The target is a bacterial MoaD/ThiS family protein.

Target sequence: MPAVRVVLRGEFKRLAGGKGELTIDLPEGGTAQMLLERVAPLCGSAFAAKVLTHDGRIMHGVSIFLNGRELDTGGTLPSRTVIPGGQVEIMRLSAS

Starting antibody Fv, numbered sequentially along each chain: VH: QVQLQQPGTELVNPGASLKMSCKTSGYTFTEYVMHWVKQTPGQGLEWIGAIMPESGLSSYSQKFKGKATLTTDTSSSTAYMQLSSLTSEDSAVYYCARIHDGAMDYWGQGTSVTVSS VL: QIVLTQSPSSLAVSVGEKVTLSCKSSQSLYDDYYQKNSLAWYQQKSGRSPKLLLHWASTRASGVPDRFTGSGSGTDFTLTISSVKAEDLAVYYCQQSYLTPFTFGGGTKLEIK

Co-folded model of the target and the binder:
């Protein structure tokens, strides 16, 4: 299973209690949605409530970068992007 | 006190590239996302994109992908924007602005770019 | 992308008059994450950079006089100047930070008779 290094930036790092990095094993064909579903329970309920909506979709305004390149933030498209491995970073551009 | 300092004017030739600076002081540069905004008399204010200085991660409005490139130098607390393949449509005032709490709370004074025709 | 439509495009008023400026969004700006509307207002005087007046639709930035108030929610927002002063001569812009690309309204030019 490919390992994905997840880096939490800014407000997301603070919500995760200062945890800035995780390594997540993601199945082949695993998506950004699946990745964040695996990250959220590891970072506490305050973090989870701010990254995923009540119905489990990626919250609006979450910017996702794969190996430094921004994924489309149009809701369902970023959630369907396959993460083959590498580094994923998340942040909010409107936050400090 | 927070300050964002930009060069005042740039006169450039068509087809050239221009790299403009936004030198910051009075706050921790790496803790805030830097945004860039274009202003023209006919089109008003347009968001170009943003860069996170700590990581170098950047996001661009689709209109400015391939036109603008955002970088930072954290050792000098300076953000940069490079505009490529300049045309008269790039003549504008360009601002850097710090984002805080959902809004751009401090702005540079703007760089007025004139592309000679 | 989210379109912000400001009205009127310009107006002229006398010192002391109440002014109401409109900003309408093509979709809701209510942010469930912050439980607030992701809308800001800026004042720009001729030859100067924009200055933040309000964020979260109704929260005044530091040093902004209380004659500037913001209201509205969802798609309809209003900037009110309760008693205009000569120094309020400017263009006023709204801006959303709900979704990238962040967008600005076309502006309202306020003139003093």
């Amino acid at each position: 299973m490919p390992a994905v290094r997840v880096v939490l930036r800014g407000e997301f790092k603070r919500l995760a209690g200062g945890k800035g990095e995780l390594t997540i094993d993601l199945p082949e064909g695993g998506t950004a949605q699946m990745l964040l579903e695996r990250v959220a329970p590891l970072c506490g309920s305050a973090f989870a409530a701010k990254v995923l909506t009540h119905d489990g979709r990626i919250m609006h305004g979450v910017s996702i970068f794969l190996n430094g390149r921004e994924l489309d933030t149009g809701g369902t498209l970023p959630s369907r992007t396959v993460i083959p491995g590498g580094q994923v970073e998340i942040m909010r551009l409107s936050a400090s | 006190q927070v300050q964002l300092q930009q060069p005042g004017t740039e006169l450039v030739n068509p087809g050239a590239s221009l790299k403009m600076s936004c030198k910051t002081s009075g706050y921790t540069f790496t803790e805030y996302v830097m945004h860039w905004v274009k202003q023209t008399p006919g089109q008003g204010l347009e968001w170009i994109g943003a860069i996170m200085p700590e990581s170098g991660l950047s996001s661009y409005s689709q209109k400015f992908k391939g036109k603008a490139t955002l970088t930072t130098d954290t050792s000098s607390s300076t953000a940069y924007m490079q505009l490529s393949s300049l045309t008269s449509e790039d003549s504008a005032v360009y601002y850097c602005a710090r984002i805080h709490d959902g809004a751009m709370d401090y702005w540079g004074q703007g760089t007025s770019v004139t592309v000679s025709s | 992308q989210i379109v912000l439509t400001q009205s009127p495009s310009s107006l002229a008023v006398s010192v002391g008059e109440k002014v109401t400026l409109s900003c309408k969004s093509s979709q809701s700006l209510y942010d469930d994450y912050y439980q607030k509307n992701s809308l800001a207002w800026y004042q720009q005087k001729s030859g100067r950079s924009p200055k933040l007046l309000l964020h979260w639709a109704s929260t005044r930035a530091s040093g902004v006089p209380d004659r500037f108030t913001g209201s509205g929610s969802g798609t309809d927002f209003t900037l009110t100047i309760s008693s205009v002063k000569a120094e309020d001569l400017a263009v006023y812009y709204c801006q959303q930070s709900y979704l990238t690309p962040f967008t600005f309204g076309g502006g309202t030019k306020l003139e003093i008779k």

Every structure and every effect on binding described here is a computer prediction, with nothing measured.

Is the heavy S59T variant predicted to bind worse than the starting design? Yes, far worse. Heavy Ser59, in CDR-H2, hydrogen bonds to the target's Glu70, but with threonine there the model cannot place the antibody reliably. Threonine keeps the hydroxyl, so its branching methyl may be the trouble, though no contacts are available to confirm this. The starting design remains the incumbent, the best so far.

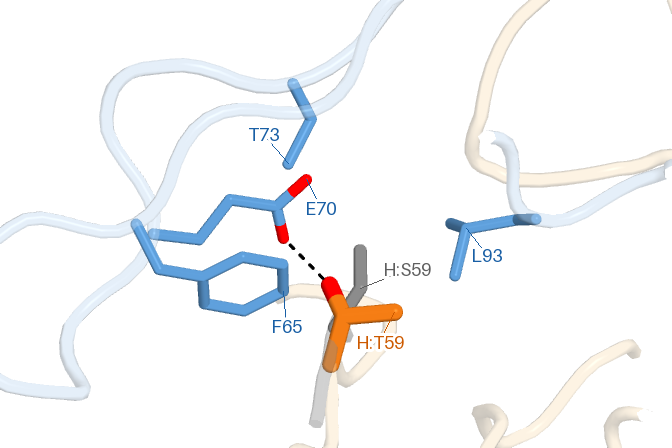
Heavy S59T near target Glu70 and Leu93, with the old side chain gray, the new one orange and target residues blue. Each close-up shows one of several predicted models, with close polar atoms joined by dashes; only those that persist from model to model count as bonds in the text.

How does the variant with heavy L57E and light T100E stack up on predicted binding? Far behind the incumbent. Heavy Leu57 lies against the target's Phe65, Gly68 and Glu89, while light Thr100 only grazes target Thr73 and Leu93. The variant yields no trustworthy complex and is dropped. Replacing a greasy side chain with an acid beside target Glu89 could be costly, but either substitution may be responsible.

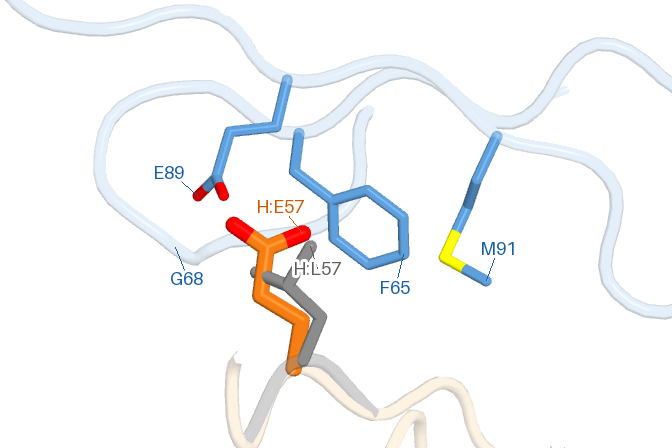
Heavy L57E, laid onto the earlier design's pose, with target Phe65, Gly68, Glu89 and Met91.

Gain, loss or no change from heavy S58T with heavy I99T? A predicted loss. Heavy residue 58 skims the target's Phe65 and Glu70 either way, and heavy Thr99 meets target Ser94 as isoleucine did. Nearby, however, heavy His35 loses its hydrogen bond to the backbone of target Leu93, and light Phe102 leaves target Ser94. The smaller residue in CDR-H3 may support its neighbours less well. Neither substitution is kept.

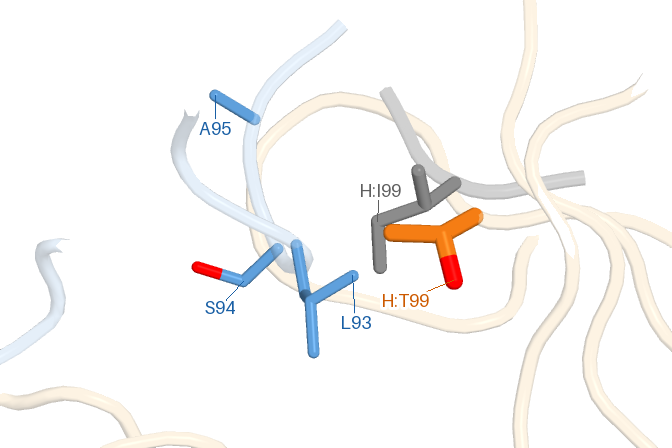
Heavy I99T beside target Leu93, Ser94 and Ala95.

Does heavy S58T with light L99D push predicted affinity up or down? Up. Heavy Thr58 is still marginal, while light Asp99, in CDR-L3, settles against the target's His60, which leucine only brushed. An acid is a plausible partner for that polar ring. CDR-L1 also shifts: light Tyr33 gains target Phe12 and Met59, light Tyr34 switches its hydrogen bond from target Glu11 to Ser94, and light Asp31 leaves target His60. The contacts point toward L99D, although it is never tested alone. This pair becomes the incumbent.

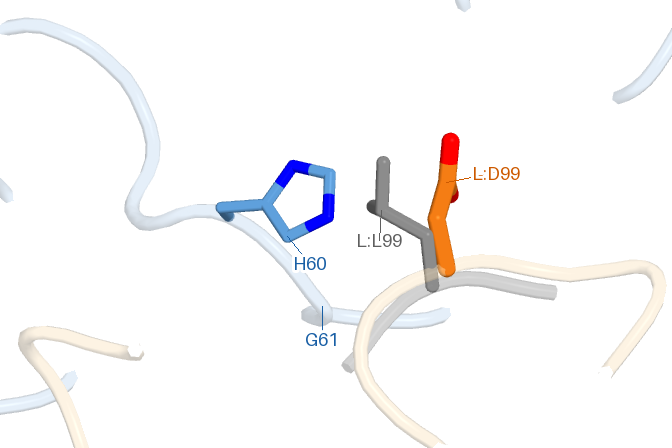
Light L99D beside target His60 and Gly61.

Does heavy S55A leave the target more firmly bound in the model? Yes, more firmly. Heavy Ser55 makes only glancing contact with the target's Arg9, and alanine adds an equally faint touch on target Glu89. So small a difference does not explain the gain, though shedding a hydroxyl with no partner on the target may help. The substitution is carried forward.

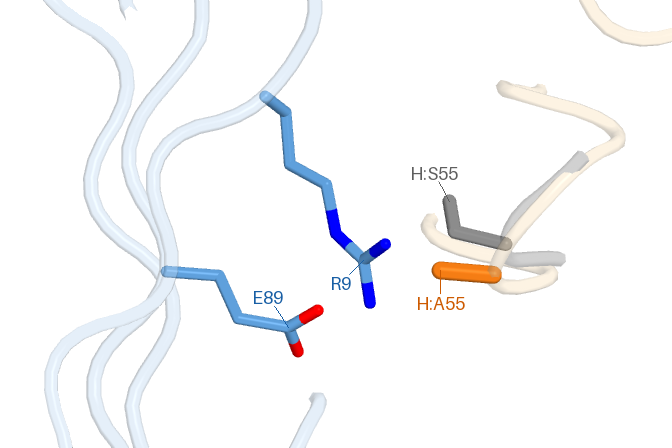
Heavy S55A near target Arg9 and Glu89.

Is the variant with heavy L57W and light Y33W expected to bind worse than the incumbent? Yes, much worse. Heavy Trp57 covers the same target residues as leucine. Light Tyr33 nestles among the target's Glu11, Phe12, Lys50, Met59 and Arg92, hydrogen bonding to Glu11. Tryptophan loses that bond and trades target Met59 for Leu15. Heavy Met52 also slips off target Arg9, and light Tyr34 moves from target Ser94 to Arg92. Either large ring may disturb the fit, and both are discarded.

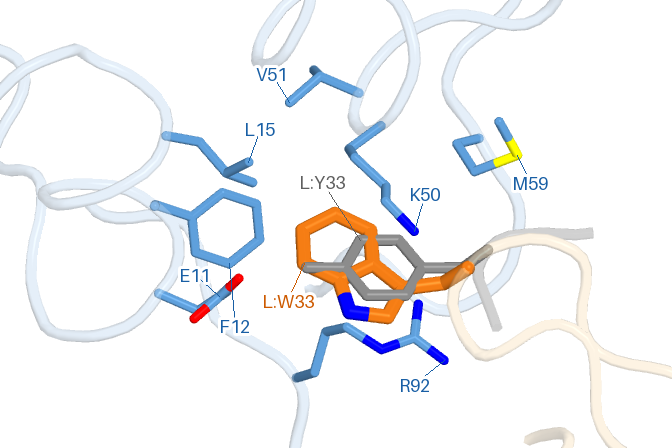
Light Y33W among target Glu11, Phe12, Leu15, Lys50, Met59 and Arg92.

How does heavy S59R compare on computed binding? It falls behind. Heavy Ser59 now touches the target's Leu93 as well as bonding to Glu70. Arginine retains the Leu93 contact, forms a salt bridge with Glu70 and hydrogen bonds to target Ser63. These attractive contacts do not account for the loss. Since threonine also fares poorly, this position may simply prefer a very small side chain. Serine stays.

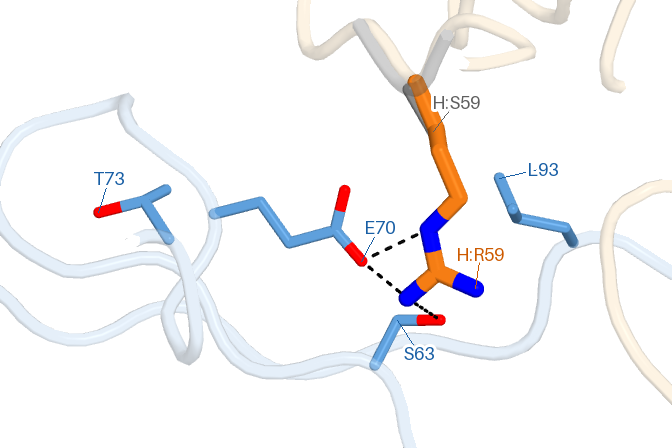
Heavy S59R with target Ser63, Glu70, Thr73 and Leu93.

Is light Y33R a gain, a loss or no change? A loss, by prediction. Arginine makes hydrogen bonds to the target's Lys50 and His60, but abandons target Glu11 and Phe12 and brings positive charge close to target Arg92. Light Asp99 also stops packing against target His60. Charge repulsion and the missing aromatic ring probably outweigh the new bonds, so tyrosine remains.

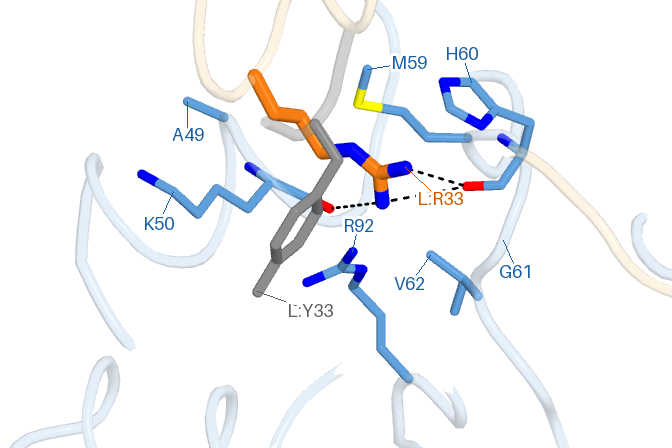
Light Y33R near target Lys50, Met59, His60 and Arg92.

Which way do heavy M52L and light Y34W move modelled affinity? Up. Heavy Leu52 rests on the target's Arg9 and Met91 as methionine did, perhaps with less flexibility to give up on binding. Light Trp34 exchanges tyrosine's hydrogen bond to target Ser94 for packing against target Ala95, a small nonpolar surface that suits a broad ring. The credit cannot be divided, and both join the incumbent.

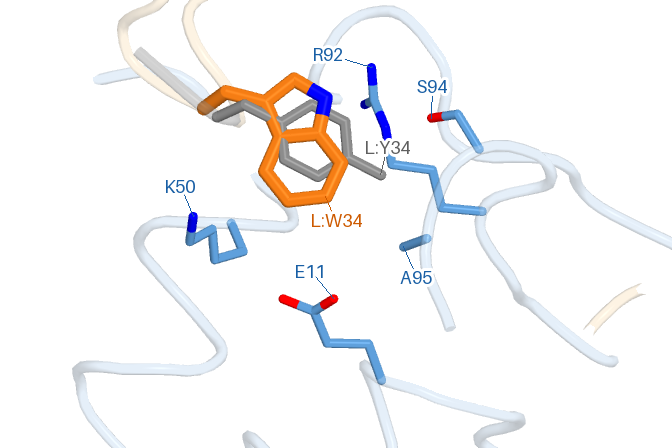
Light Y34W near target Arg92, Ser94 and Ala95.

Is the target predicted to be held more firmly with light D31Q? No, far less firmly. In the incumbent, light Asp31 forms a salt bridge with the target's Arg92. Neutral glutamine cannot, and merely brushes that arginine and target His60. With nothing else substituted, the lost charge pair is the likeliest cause. Aspartate is retained.

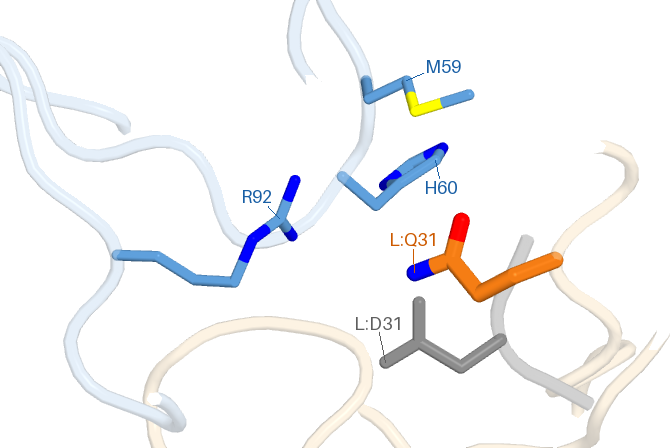
Light D31Q near target Met59, His60 and Arg92.

Is the variant with heavy A55S and light W34Y worse at binding in the model? Yes, by a wide margin. Both substitutions restore starting residues. Heavy Ser55 contacts the target's Arg9 as alanine now does, while light Tyr34 leaves target Ala95 to pack against and hydrogen bond with target Arg92. The result agrees with alanine's earlier advantage and suggests, without isolating it, that tryptophan helps too. The incumbent stands.

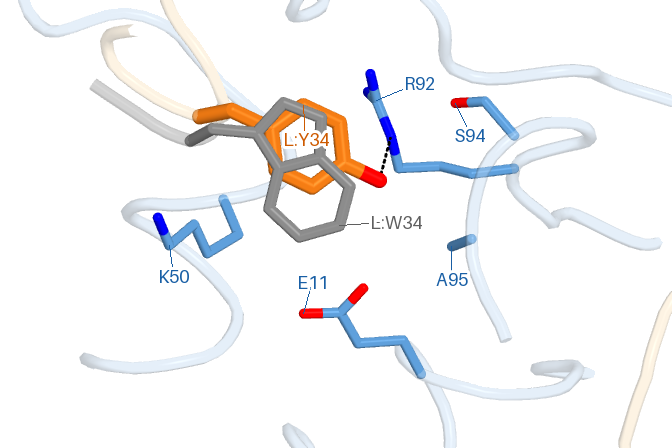
Light W34Y near target Arg92, Ser94 and Ala95.

Where does light Y33F with light Y98S stand on predicted binding? Behind the incumbent. Like tryptophan, light Phe33 loses the hydrogen bond to the target's Glu11 and swaps target Met59 for Leu15. Light Ser98 keeps the backbone hydrogen bond to target His60 but lacks tyrosine's packing there. Heavy Trp47 gains target Leu93, and heavy Ala55 loses target Arg9. The missing hydroxyl, the missing ring or both could matter, and neither substitution is adopted.

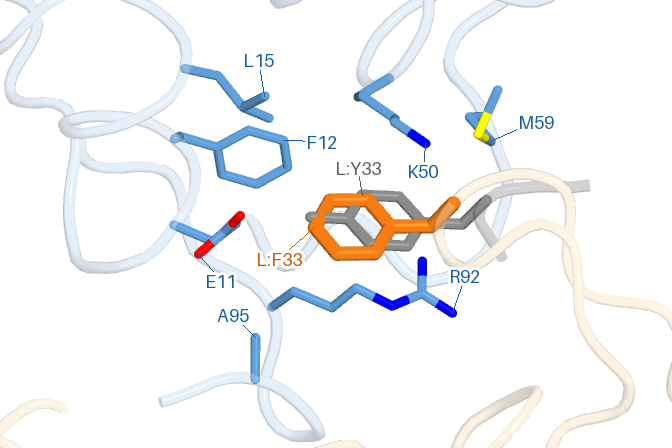
Light Y33F among target Glu11, Phe12, Leu15, Lys50, Met59 and Arg92.

Gain, loss or no change from heavy L52P? A computed loss. Proline keeps the target's Met91 and picks up Leu93, but no longer reaches Arg9. Heavy Leu57 also comes off target Met91, and heavy Ser59 off target Leu93. A short, rigid residue seems to unsettle CDR-H2, so leucine stays.

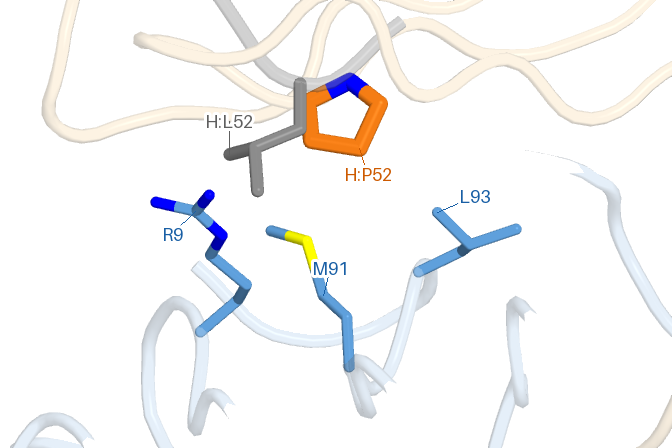
Heavy L52P with target Arg9, Met91 and Leu93.

Does heavy G102H raise or lower expected affinity? It lowers it. Heavy Gly102 makes a backbone-to-backbone hydrogen bond with the target's Ser94. Histidine preserves this and adds packing and side-chain bonding to the same serine. Yet light Asp31 trades its salt bridge with target Arg92 for contact with His60, and heavy Ala55 and Leu57 lose target Arg9 and Met91, respectively. The added bulk may shift the whole fit. Glycine is kept.

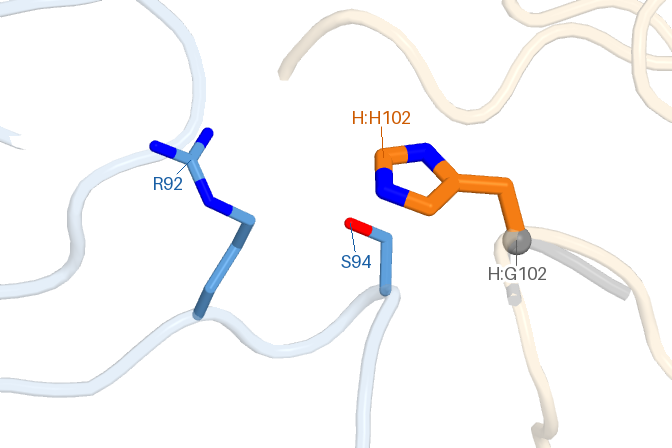
Heavy G102H beside target Arg92 and Ser94.

Does light D32N tighten the predicted hold on the target? No, it is about as firm as before. Light Asp32 leans on the target's Met59, and the similarly sized asparagine touches it more lightly. Unlike light Asp31, this aspartate has no salt bridge to lose, which may explain the tolerance. The incumbent is unchanged.

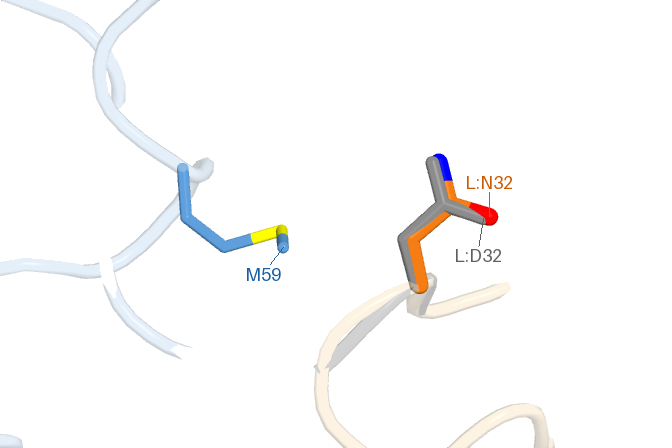
Light D32N beside target Met59.

The best design carries heavy M52L, S55A and S58T with light Y34W and L99D. It has a confidently modelled interface and is predicted to bind far better than the start.

Final sequence: VH: QVQLQQPGTELVNPGASLKMSCKTSGYTFTEYVMHWVKQTPGQGLEWIGAILPEAGLTSYSQKFKGKATLTTDTSSSTAYMQLSSLTSEDSAVYYCARIHDGAMDYWGQGTSVTVSS VL: QIVLTQSPSSLAVSVGEKVTLSCKSSQSLYDDYWQKNSLAWYQQKSGRSPKLLLHWASTRASGVPDRFTGSGSGTDFTLTISSVKAEDLAVYYCQQSYDTPFTFGGGTKLEIK

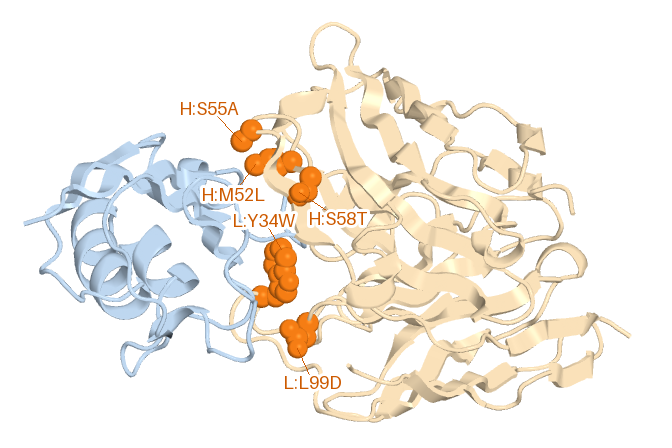
The final complex, with the target pale blue, the binder pale orange and side chains that differ from the start as orange spheres.

The predictions favor a binder that grips the target's tail from Met91 to Ser96. That means an acid at light 31 for target Arg92, heavy His35 bonding to the backbone of target Leu93, and heavy Ile99, heavy Gly102 and light Phe102 fitting around target Ser94. Light Trp34 covers target Ala95, and heavy Tyr32 and His100 meet target Ser96.

On one flank, the favored design has nonpolar side chains at heavy 52, 55 and 57 over target Arg9, Phe65 and Met91, with heavy Glu54 pairing with Arg9 and a small serine at heavy 59 for target Glu70. On the other, light Tyr33 offers both ring and hydroxyl to the pocket at target Glu11 and Phe12, while light Tyr98 and Asp99 meet target His60.

The predictions argue against neutralizing light 31, placing arginine at light 33, enlarging heavy 59 or 102, and putting proline at heavy 52. Acid or extra bulk at heavy 57 is also suspect, though tested only alongside other substitutions. Added contacts at one position often come with losses elsewhere, so each substitution is best judged across the whole interface.